# Fitting a three-helix minibinder to a sigma factor

A phenylalanine sits near the C-terminus of this Bacteroidaceae RNA polymerase sigma-70 factor, within reach of two helices of a 67-residue minibinder. Around it lies a mostly helical site that mixes hydrophobic and charged side chains.

The target sequence is: MDEKRAIALLRQGSHEAFSSIYATYWSKVYNFSRLYTVSTDDAKEAVQSVFVKLWEKRELLDEEKSLEGLLFIMTRNFIFDQDKKHLNEELYRDSVLQAYNEDYIKHHCDLEEQIIAKQLSKHIDLLIDSLPDKQKTAFTLSRKKYLSYKEIAIEMNISEKAVEKLITKALKYLKQNCTLLFIFCSM

The starting binder is: QESAAFRYRKVVYILFGDDKEEIKKWIKKLEKMLEKLDEDSFEGRMSRSMLKALKEVLKELEEEENQ

The two are predicted to dock like this:
């Protein structure tokens, strides 16, 4: 179904158009939310909240504007409102204004990119903090303090082979749980 | 304070260290994905930023080897 037609039909209350839009975008919204959170439950909640709000406010949609952009801005705004974890009327209105302003999107791409890059860095730091203590210590010494495996082995009073195993386990965990790599690797 | 480009380079170091072969593998993977992604999509823009960071880190590692 053509997207402009689907948006126009959704605005008029078509459940078929809503189902088509949901099928097209649910995984993109999910994967985008995983850039901001390690919690699969929080990512699923974001998908549910975004699409419930899209249905509730379907009459405000403009088929000539980017639906993808609106969905991503809604997702970002939902996640940043951590205390409430809901898309209220004001947050939705702000998302529409941000997504439908082409000048805003074009002129603020660098700022948006900085926000995404910062959140990816925080996500990786959270994953490092969740490592078992020995893995966290060895990995931090390697990547944040720039020690060689030999230097780490001396610091931790273990063999170089044991350091290698700790680093390998830490990297496996990070690569399996890093949302950016998961999105692009799992295609 | 830090630029997006600098943050992506830090991510590359954390995930890949100085493993040039792994970096080269991921450069090829992202280049293939970019051929199929919408250039204006969030996925396309993020992939291009990560690809640029990977190429910059690889170039620096190769220059250090030649010194």
């Amino acid at each position: 179904m053509d997207e402009k037609r689907a948006i126009a039909l959704l605005r008029q209350g078509s459940h078929e158009a809503f189902s088509s839009i949901y099928a097209t975008y649910w995984s993109k919204v999910y994967n985008f939310s995983r850039l901001y959170t390690v919690s699969t439950d929080d990512a699923k909640e974001a998908v549910q909240s975004v699409f419930v709000k899209l249905w509730e406010k379907r009459e405000l949609l403009d088929e000539e504007k980017s639906l993808e952009g609106l969905l991503f801005i809604m997702t970002r705004n939902f996640i940043f409102d951590q205390d409430k974890k809901h898309l209220n009327e004001e947050l939705y209105r702000d998302s529409v204004l941000q997504a439908y302003n082409e000048d805003y999107i074009k002129h603020h791409c660098d700022l948006e990119e900085q926000i995404i890059a910062k959140q990816l860095s925080k996500h990786i730091d959270l994953l490092i903090d969740s490592l078992p203590d020995k893995q966290k210590t060895a990995f931090t010494l390697s990547r944040k303090k720039y020690l060689s495996y030999k230097e780490i082995a001396i610091e931790m009073n273990i063999s170089e082979k044991a350091v290698e195993k700790l680093i390998t386990k830490a990297l496996k965990y990070l690569k399996q749980n890093c949302t950016l790599l998961f999105i692009f690797c799992s295609m | 304070q830090e630029s997006a480009a600098f943050r992506y380079r830090k991510v590359v170091y954390i995930l890949f260290g100085d493993d040039k072969e792994e970096i080269k593998k991921w450069i090829k993977k992202l280049e293939k994905m970019l051929e199929k992604l919408d250039e204006d999509s969030f996925e396309g823009r993020m992939s291009r930023s990560m690809l640029k960071a990977l190429k910059e880190v690889l170039k620096e590692l190769e220059e250090e080897e030649n010194q």

Each candidate mutates the best design so far and is compared with it. All structures and changes in binding here are predictions, with no measurements behind them.

## Around the target's C-terminal helix

What do M33A and F42Y do together? They are expected to help, and both are carried forward. On binder helix 2, Ala33 still meets the target's Phe184 but lets go of Met187. On helix 3, the ring at position 42 moves from target Phe72 to Leu35. Other contacts shift too, and neither mutation can take sole credit.

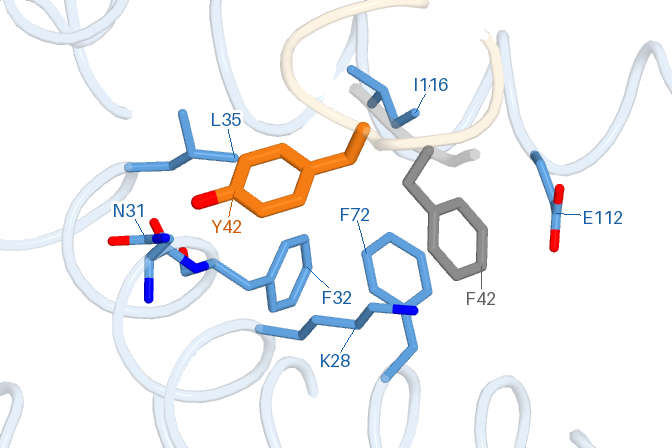
F42Y, with the old side chain gray, the new one orange, and target residues including Leu35 and Phe72 blue. In every panel, a dashed line is a polar contact in that particular model; the text goes by what most predictions agree on, which may be fewer bonds.

How does L30A fare on helix 2? The candidate is more likely to bind, by the model, and becomes the best design so far. Alanine touches target Phe184 as leucine does, so the contacts offer no explanation. Perhaps the smaller side chain gives the ring more room.

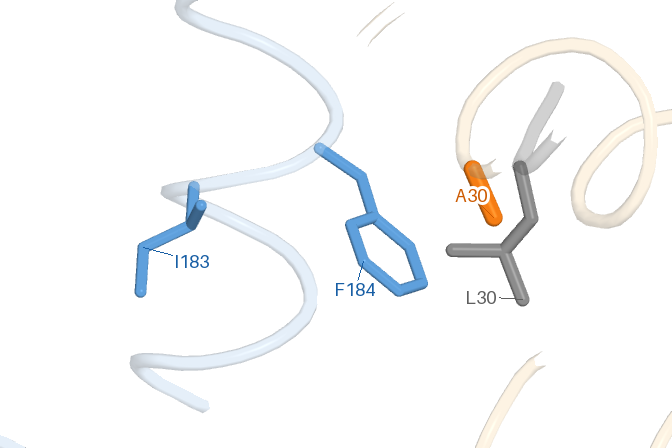
L30A beside target Ile183 and Phe184.

What about F16L on helix 1? It is expected to hurt. The binder's phenylalanine rests against target Lys175 and Leu181, whereas leucine only grazes Lys175. The ring's greater reach probably matters, and Phe16 stays.

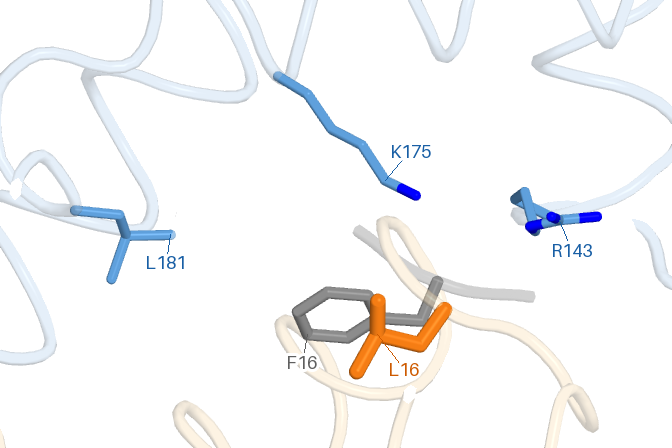
F16L with target Arg143, Lys175 and Leu181.

What happens with Y42F and S47V on helix 3? Predicted binding weakens, and neither is kept. Without its hydroxyl, the ring at 42 trades target Glu112 for Leu35, while Val47 meets target Phe184 as serine does. Binder Met46 also loses target Leu120. Either mutation could be responsible.

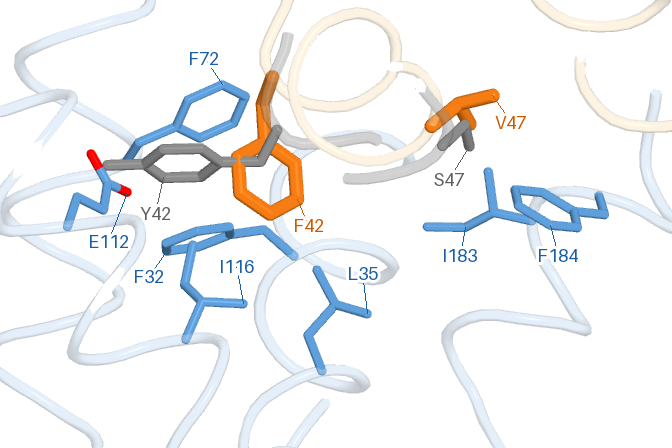
Y42F and S47V among target residues including Leu35, Glu112 and Phe184.

## Around the target's acidic pair

How do Y8P and A33T change things? The candidate is far less likely to bind, by the model, which cannot place it reliably. In the best design so far, Tyr8 hydrogen-bonds to target Glu113 and lies against Ala117 and Leu120, while Ala33 now reaches target Met187 as well as Phe184. Proline may disrupt helix 1, though threonine could share the blame.

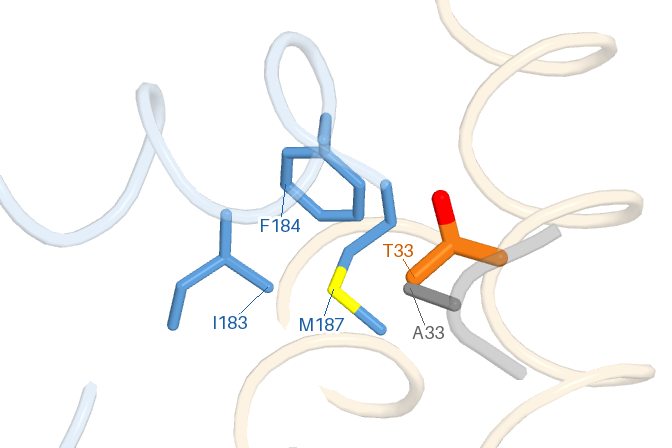
A33T with target Ile183, Phe184 and Met187.

What if K36E and S49E add negative charge? The pair is expected to hurt and is set aside. Position 36 keeps its contact with target Met187, but Ser49's hydrogen bond to target Glu113 gives way to two neighboring carboxylates. Their repulsion is a plausible cause.

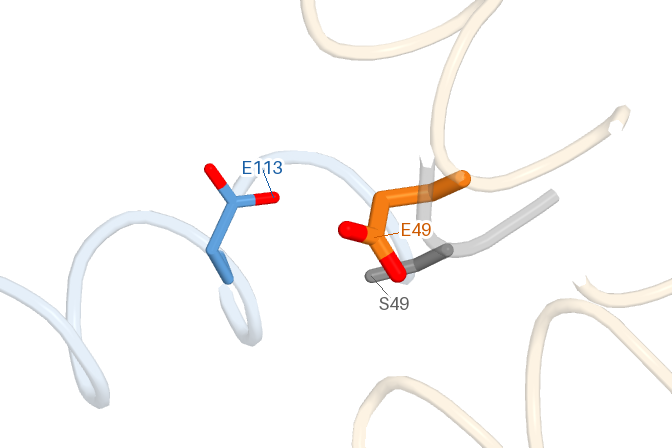
S49E next to target Glu113.

Where do Y8K and K36V leave the design? It is less likely to bind, by the model, so both are dropped. Lys8 forms a salt bridge with target Glu113 but lacks tyrosine's contact with Leu120, and Val36 loses target Met187. The new charge pair apparently cannot repay the lost packing.

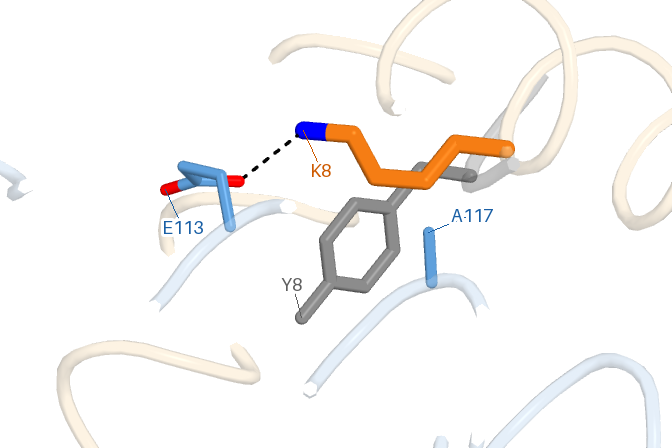
Y8K near target Glu113 and Ala117, with the old binder laid onto the new pose.

Does R45K on helix 3 make a difference? It is expected to help, and it joins the best design so far. Both side chains form a salt bridge with target Glu112, but lysine also nestles against that residue. The same charge may simply fit better on a slimmer side chain.

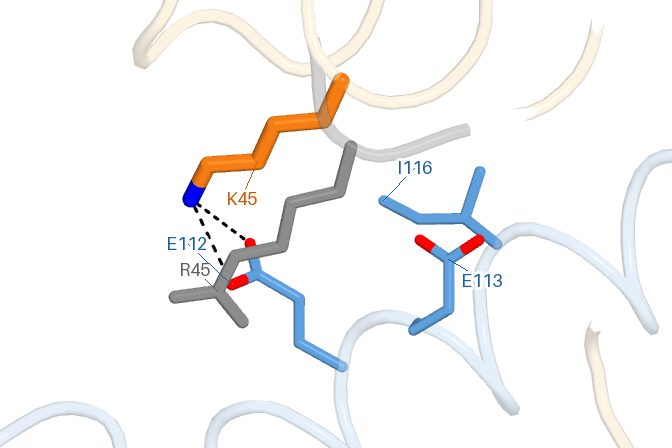
R45K with target Glu112, Glu113 and Ile116.

## The hydrophobic center and its borders

And M46K, one position along? The model predicts a large loss. The binder's methionine lies among target Ile116, Leu120 and Leu180, and lysine no longer reaches Leu120. Burying a charge in such oily surroundings is probably costly, so Met46 remains.

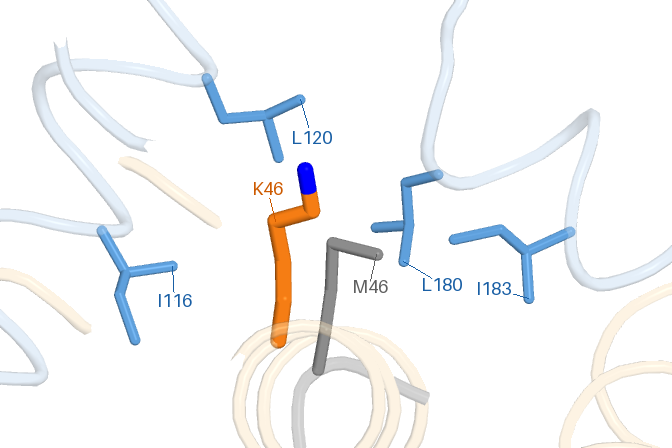
M46K among target Ile116, Leu120, Leu180 and Ile183.

What does L15E do on helix 1? It is expected to hurt badly. Binder Leu15 spans target Ile124 and Leu181, whereas the glutamate candidate has no dependable bound arrangement. A carboxylate would presumably have to shed water to occupy that nonpolar spot.

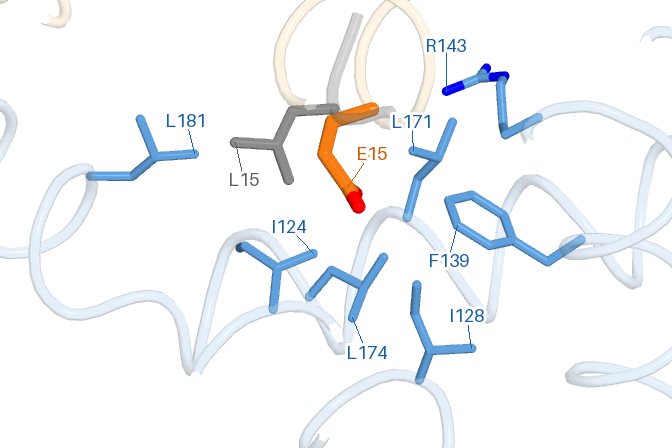
L15E laid onto the earlier design's pose, near target Ile124, Phe139 and Leu181.

How about R7L with S47V? This candidate is less likely to bind, by the model, and is not kept. Leu7 preserves arginine's contacts with target Ala117 and Lys118, and Val47 stays against target Phe184. Elsewhere, binder Phe16, Ala33 and Leu37 lose contacts with the target's C-terminal helix. Valine at 47 recurs from an earlier setback, but is not tested alone.

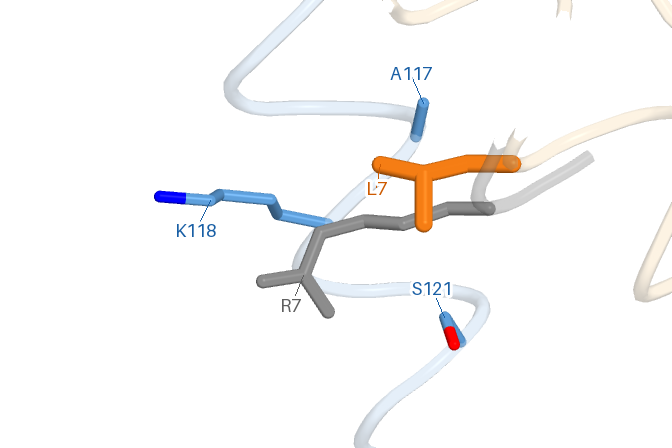
R7L beside target Ala117, Lys118 and Ser121.

What comes of pairing Y13A with S47M? Predicted binding falls sharply. Binder Tyr13 lies against target Arg143 and Tyr146, with a backbone hydrogen bond to Arg143, while alanine only brushes the arginine. Met47 still meets target Phe184. Losing the ring is a likely cause, although the added bulk at 47 may contribute.

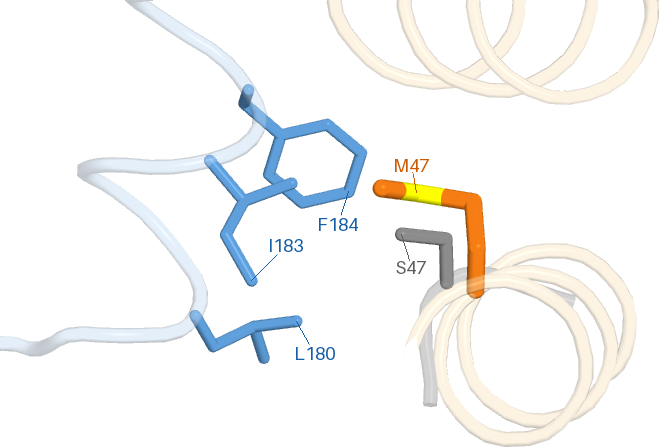
S47M with target Leu180, Ile183 and Phe184.

Do the conservative mutations V11L and K36R matter? Together they are expected to hurt, so neither stays. Arg36 retains target Met187, and Leu11 adds target Ser121 to valine's partners, Leu120 and Ile124. However, binder Tyr8 loses Leu120 and binder Ile14 loses Ile124, suggesting that leucine crowds its neighbors.

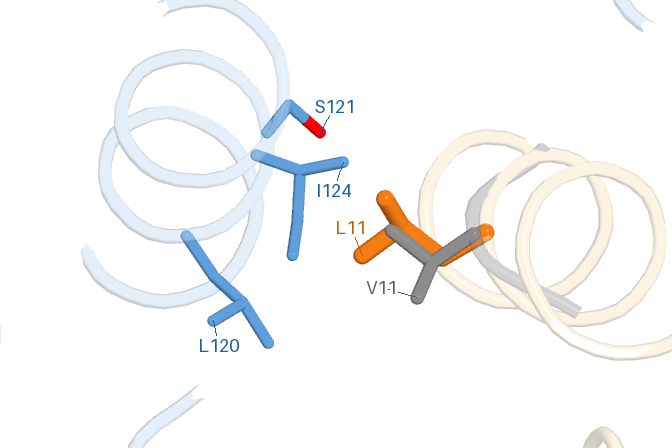
V11L against target Leu120, Ser121 and Ile124.

## Along helices 2 and 3, and out to the rim

What is the effect of K36D with Y42F? Binding becomes much less likely, by the model. Asp36 keeps only a trace of lysine's contact with target Met187. Phe42 picks up target Asn31 and Leu35 but cannot make the hydrogen bond that tyrosine offers target Gln119 in this design. Both losses may count.

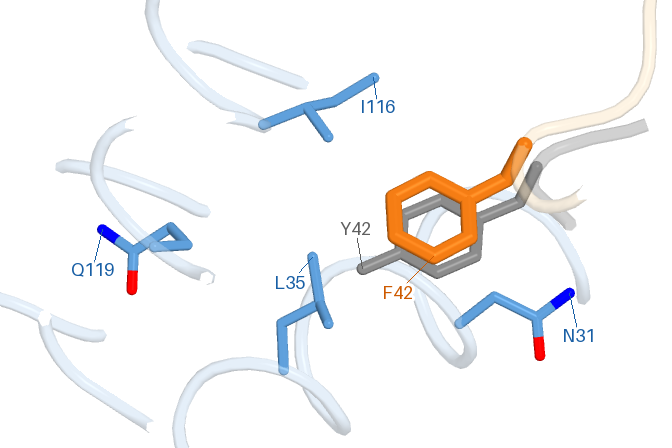
Y42F with target Asn31, Leu35, Ile116 and Gln119.

How does the binder respond to W26L on helix 2? This mutation is expected to hurt a great deal. Tryptophan covers target Leu181, Phe184 and Cys185, while leucine reaches only Phe184. The pose shifts, and binder Ala33, Lys36 and Leu37 lose contacts too. The broad indole ring seems to hold this side in place.

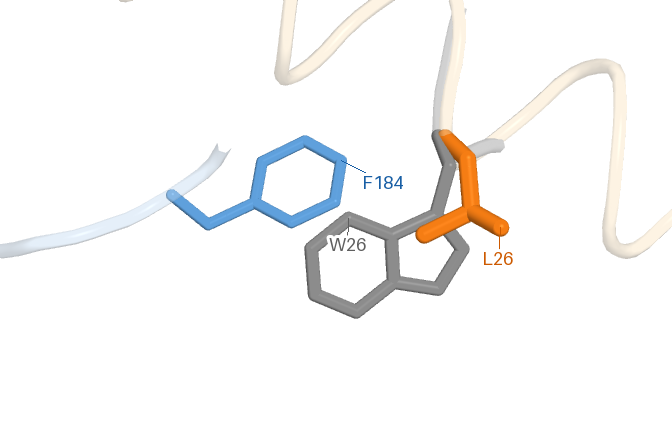
W26L beside target Phe184, with the old binder laid onto the new pose.

What about R7K together with L54M? The pair is expected to help, and both are carried forward. Lys7 keeps target Ala117 and Lys118 and adds a hydrogen bond to Gln114. Met54 lightly touches target Phe184, where leucine has no consistent partner. Binder Tyr42 and Glu43 also gain hydrogen bonds, to the target's Leu35 backbone and Tyr36 respectively. The credit cannot be divided between the mutations.

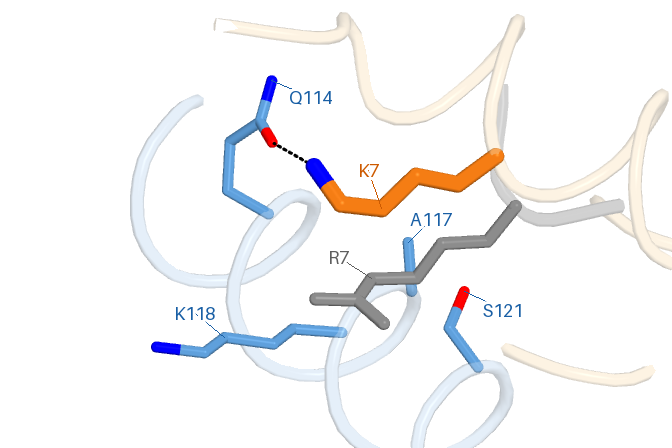
R7K with target Gln114, Ala117, Lys118 and Ser121.

How do A33R and E43Y compare? They make the candidate far less likely to bind, by the model. Arg33 keeps target Phe184 but exchanges Met187 for Ile183. Tyr43 lies against target Thr179 and Ile183, giving up glutamate's salt bridge with Arg76 and hydrogen bond to Tyr36. Those lost polar links, or a bulky charge beside Phe184, could explain the drop.

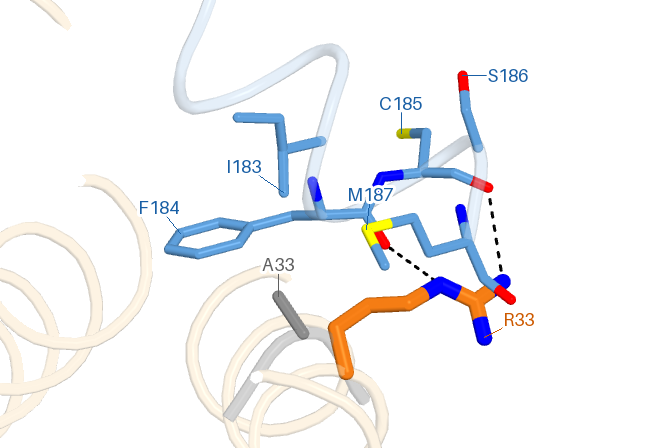
A33R near target Ile183, Phe184 and Met187.

## The whole interface

The best design overall carries R7K, L30A, M33A, F42Y, R45K and L54M. By the model, it is far more likely to bind than the start, and its interface is predicted with confidence.

Its sequence is: QESAAFKYRKVVYILFGDDKEEIKKWIKKAEKALEKLDEDSYEGKMSRSMLKAMKEVLKELEEEENQ

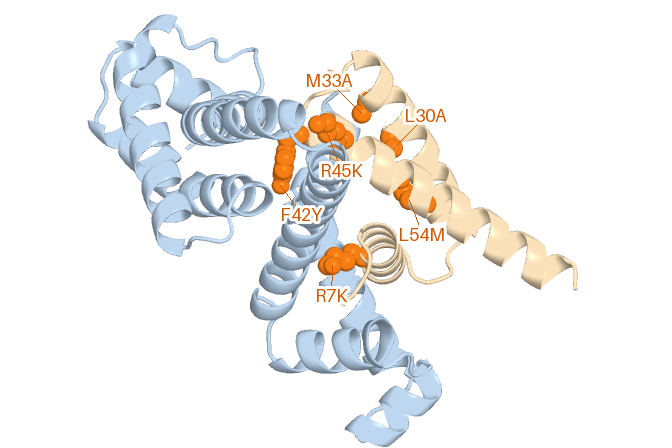
The final complex, with the target pale blue, the binder pale orange, and side chains that differ from the start as orange spheres.

The predictions favor a binder with a hydrophobic center. Single mutations make the clearest case: Leu15 against target Ile124 and Leu181, Met46 among target Ile116, Leu120 and Leu180, and Trp26 across the target's C-terminal helix. Phenylalanine is preferred to leucine at 16. Facing target Phe184, alanine is favored at 30, and paired mutations suggest small residues at 33 and 47 too.

Around that center, the predictions favor Lys45 beside target Glu112. With less certainty, because the mutations come in pairs, they also favor tyrosines at binder positions 8, 13 and 42, valine at 11, lysines at 7 and 36, Glu43 opposite target Arg76, and Ser49 beside target Glu113. They argue against charges in the hydrophobic center, shrinking the large aromatic side chains, proline within helix 1, and an acid facing target Glu113.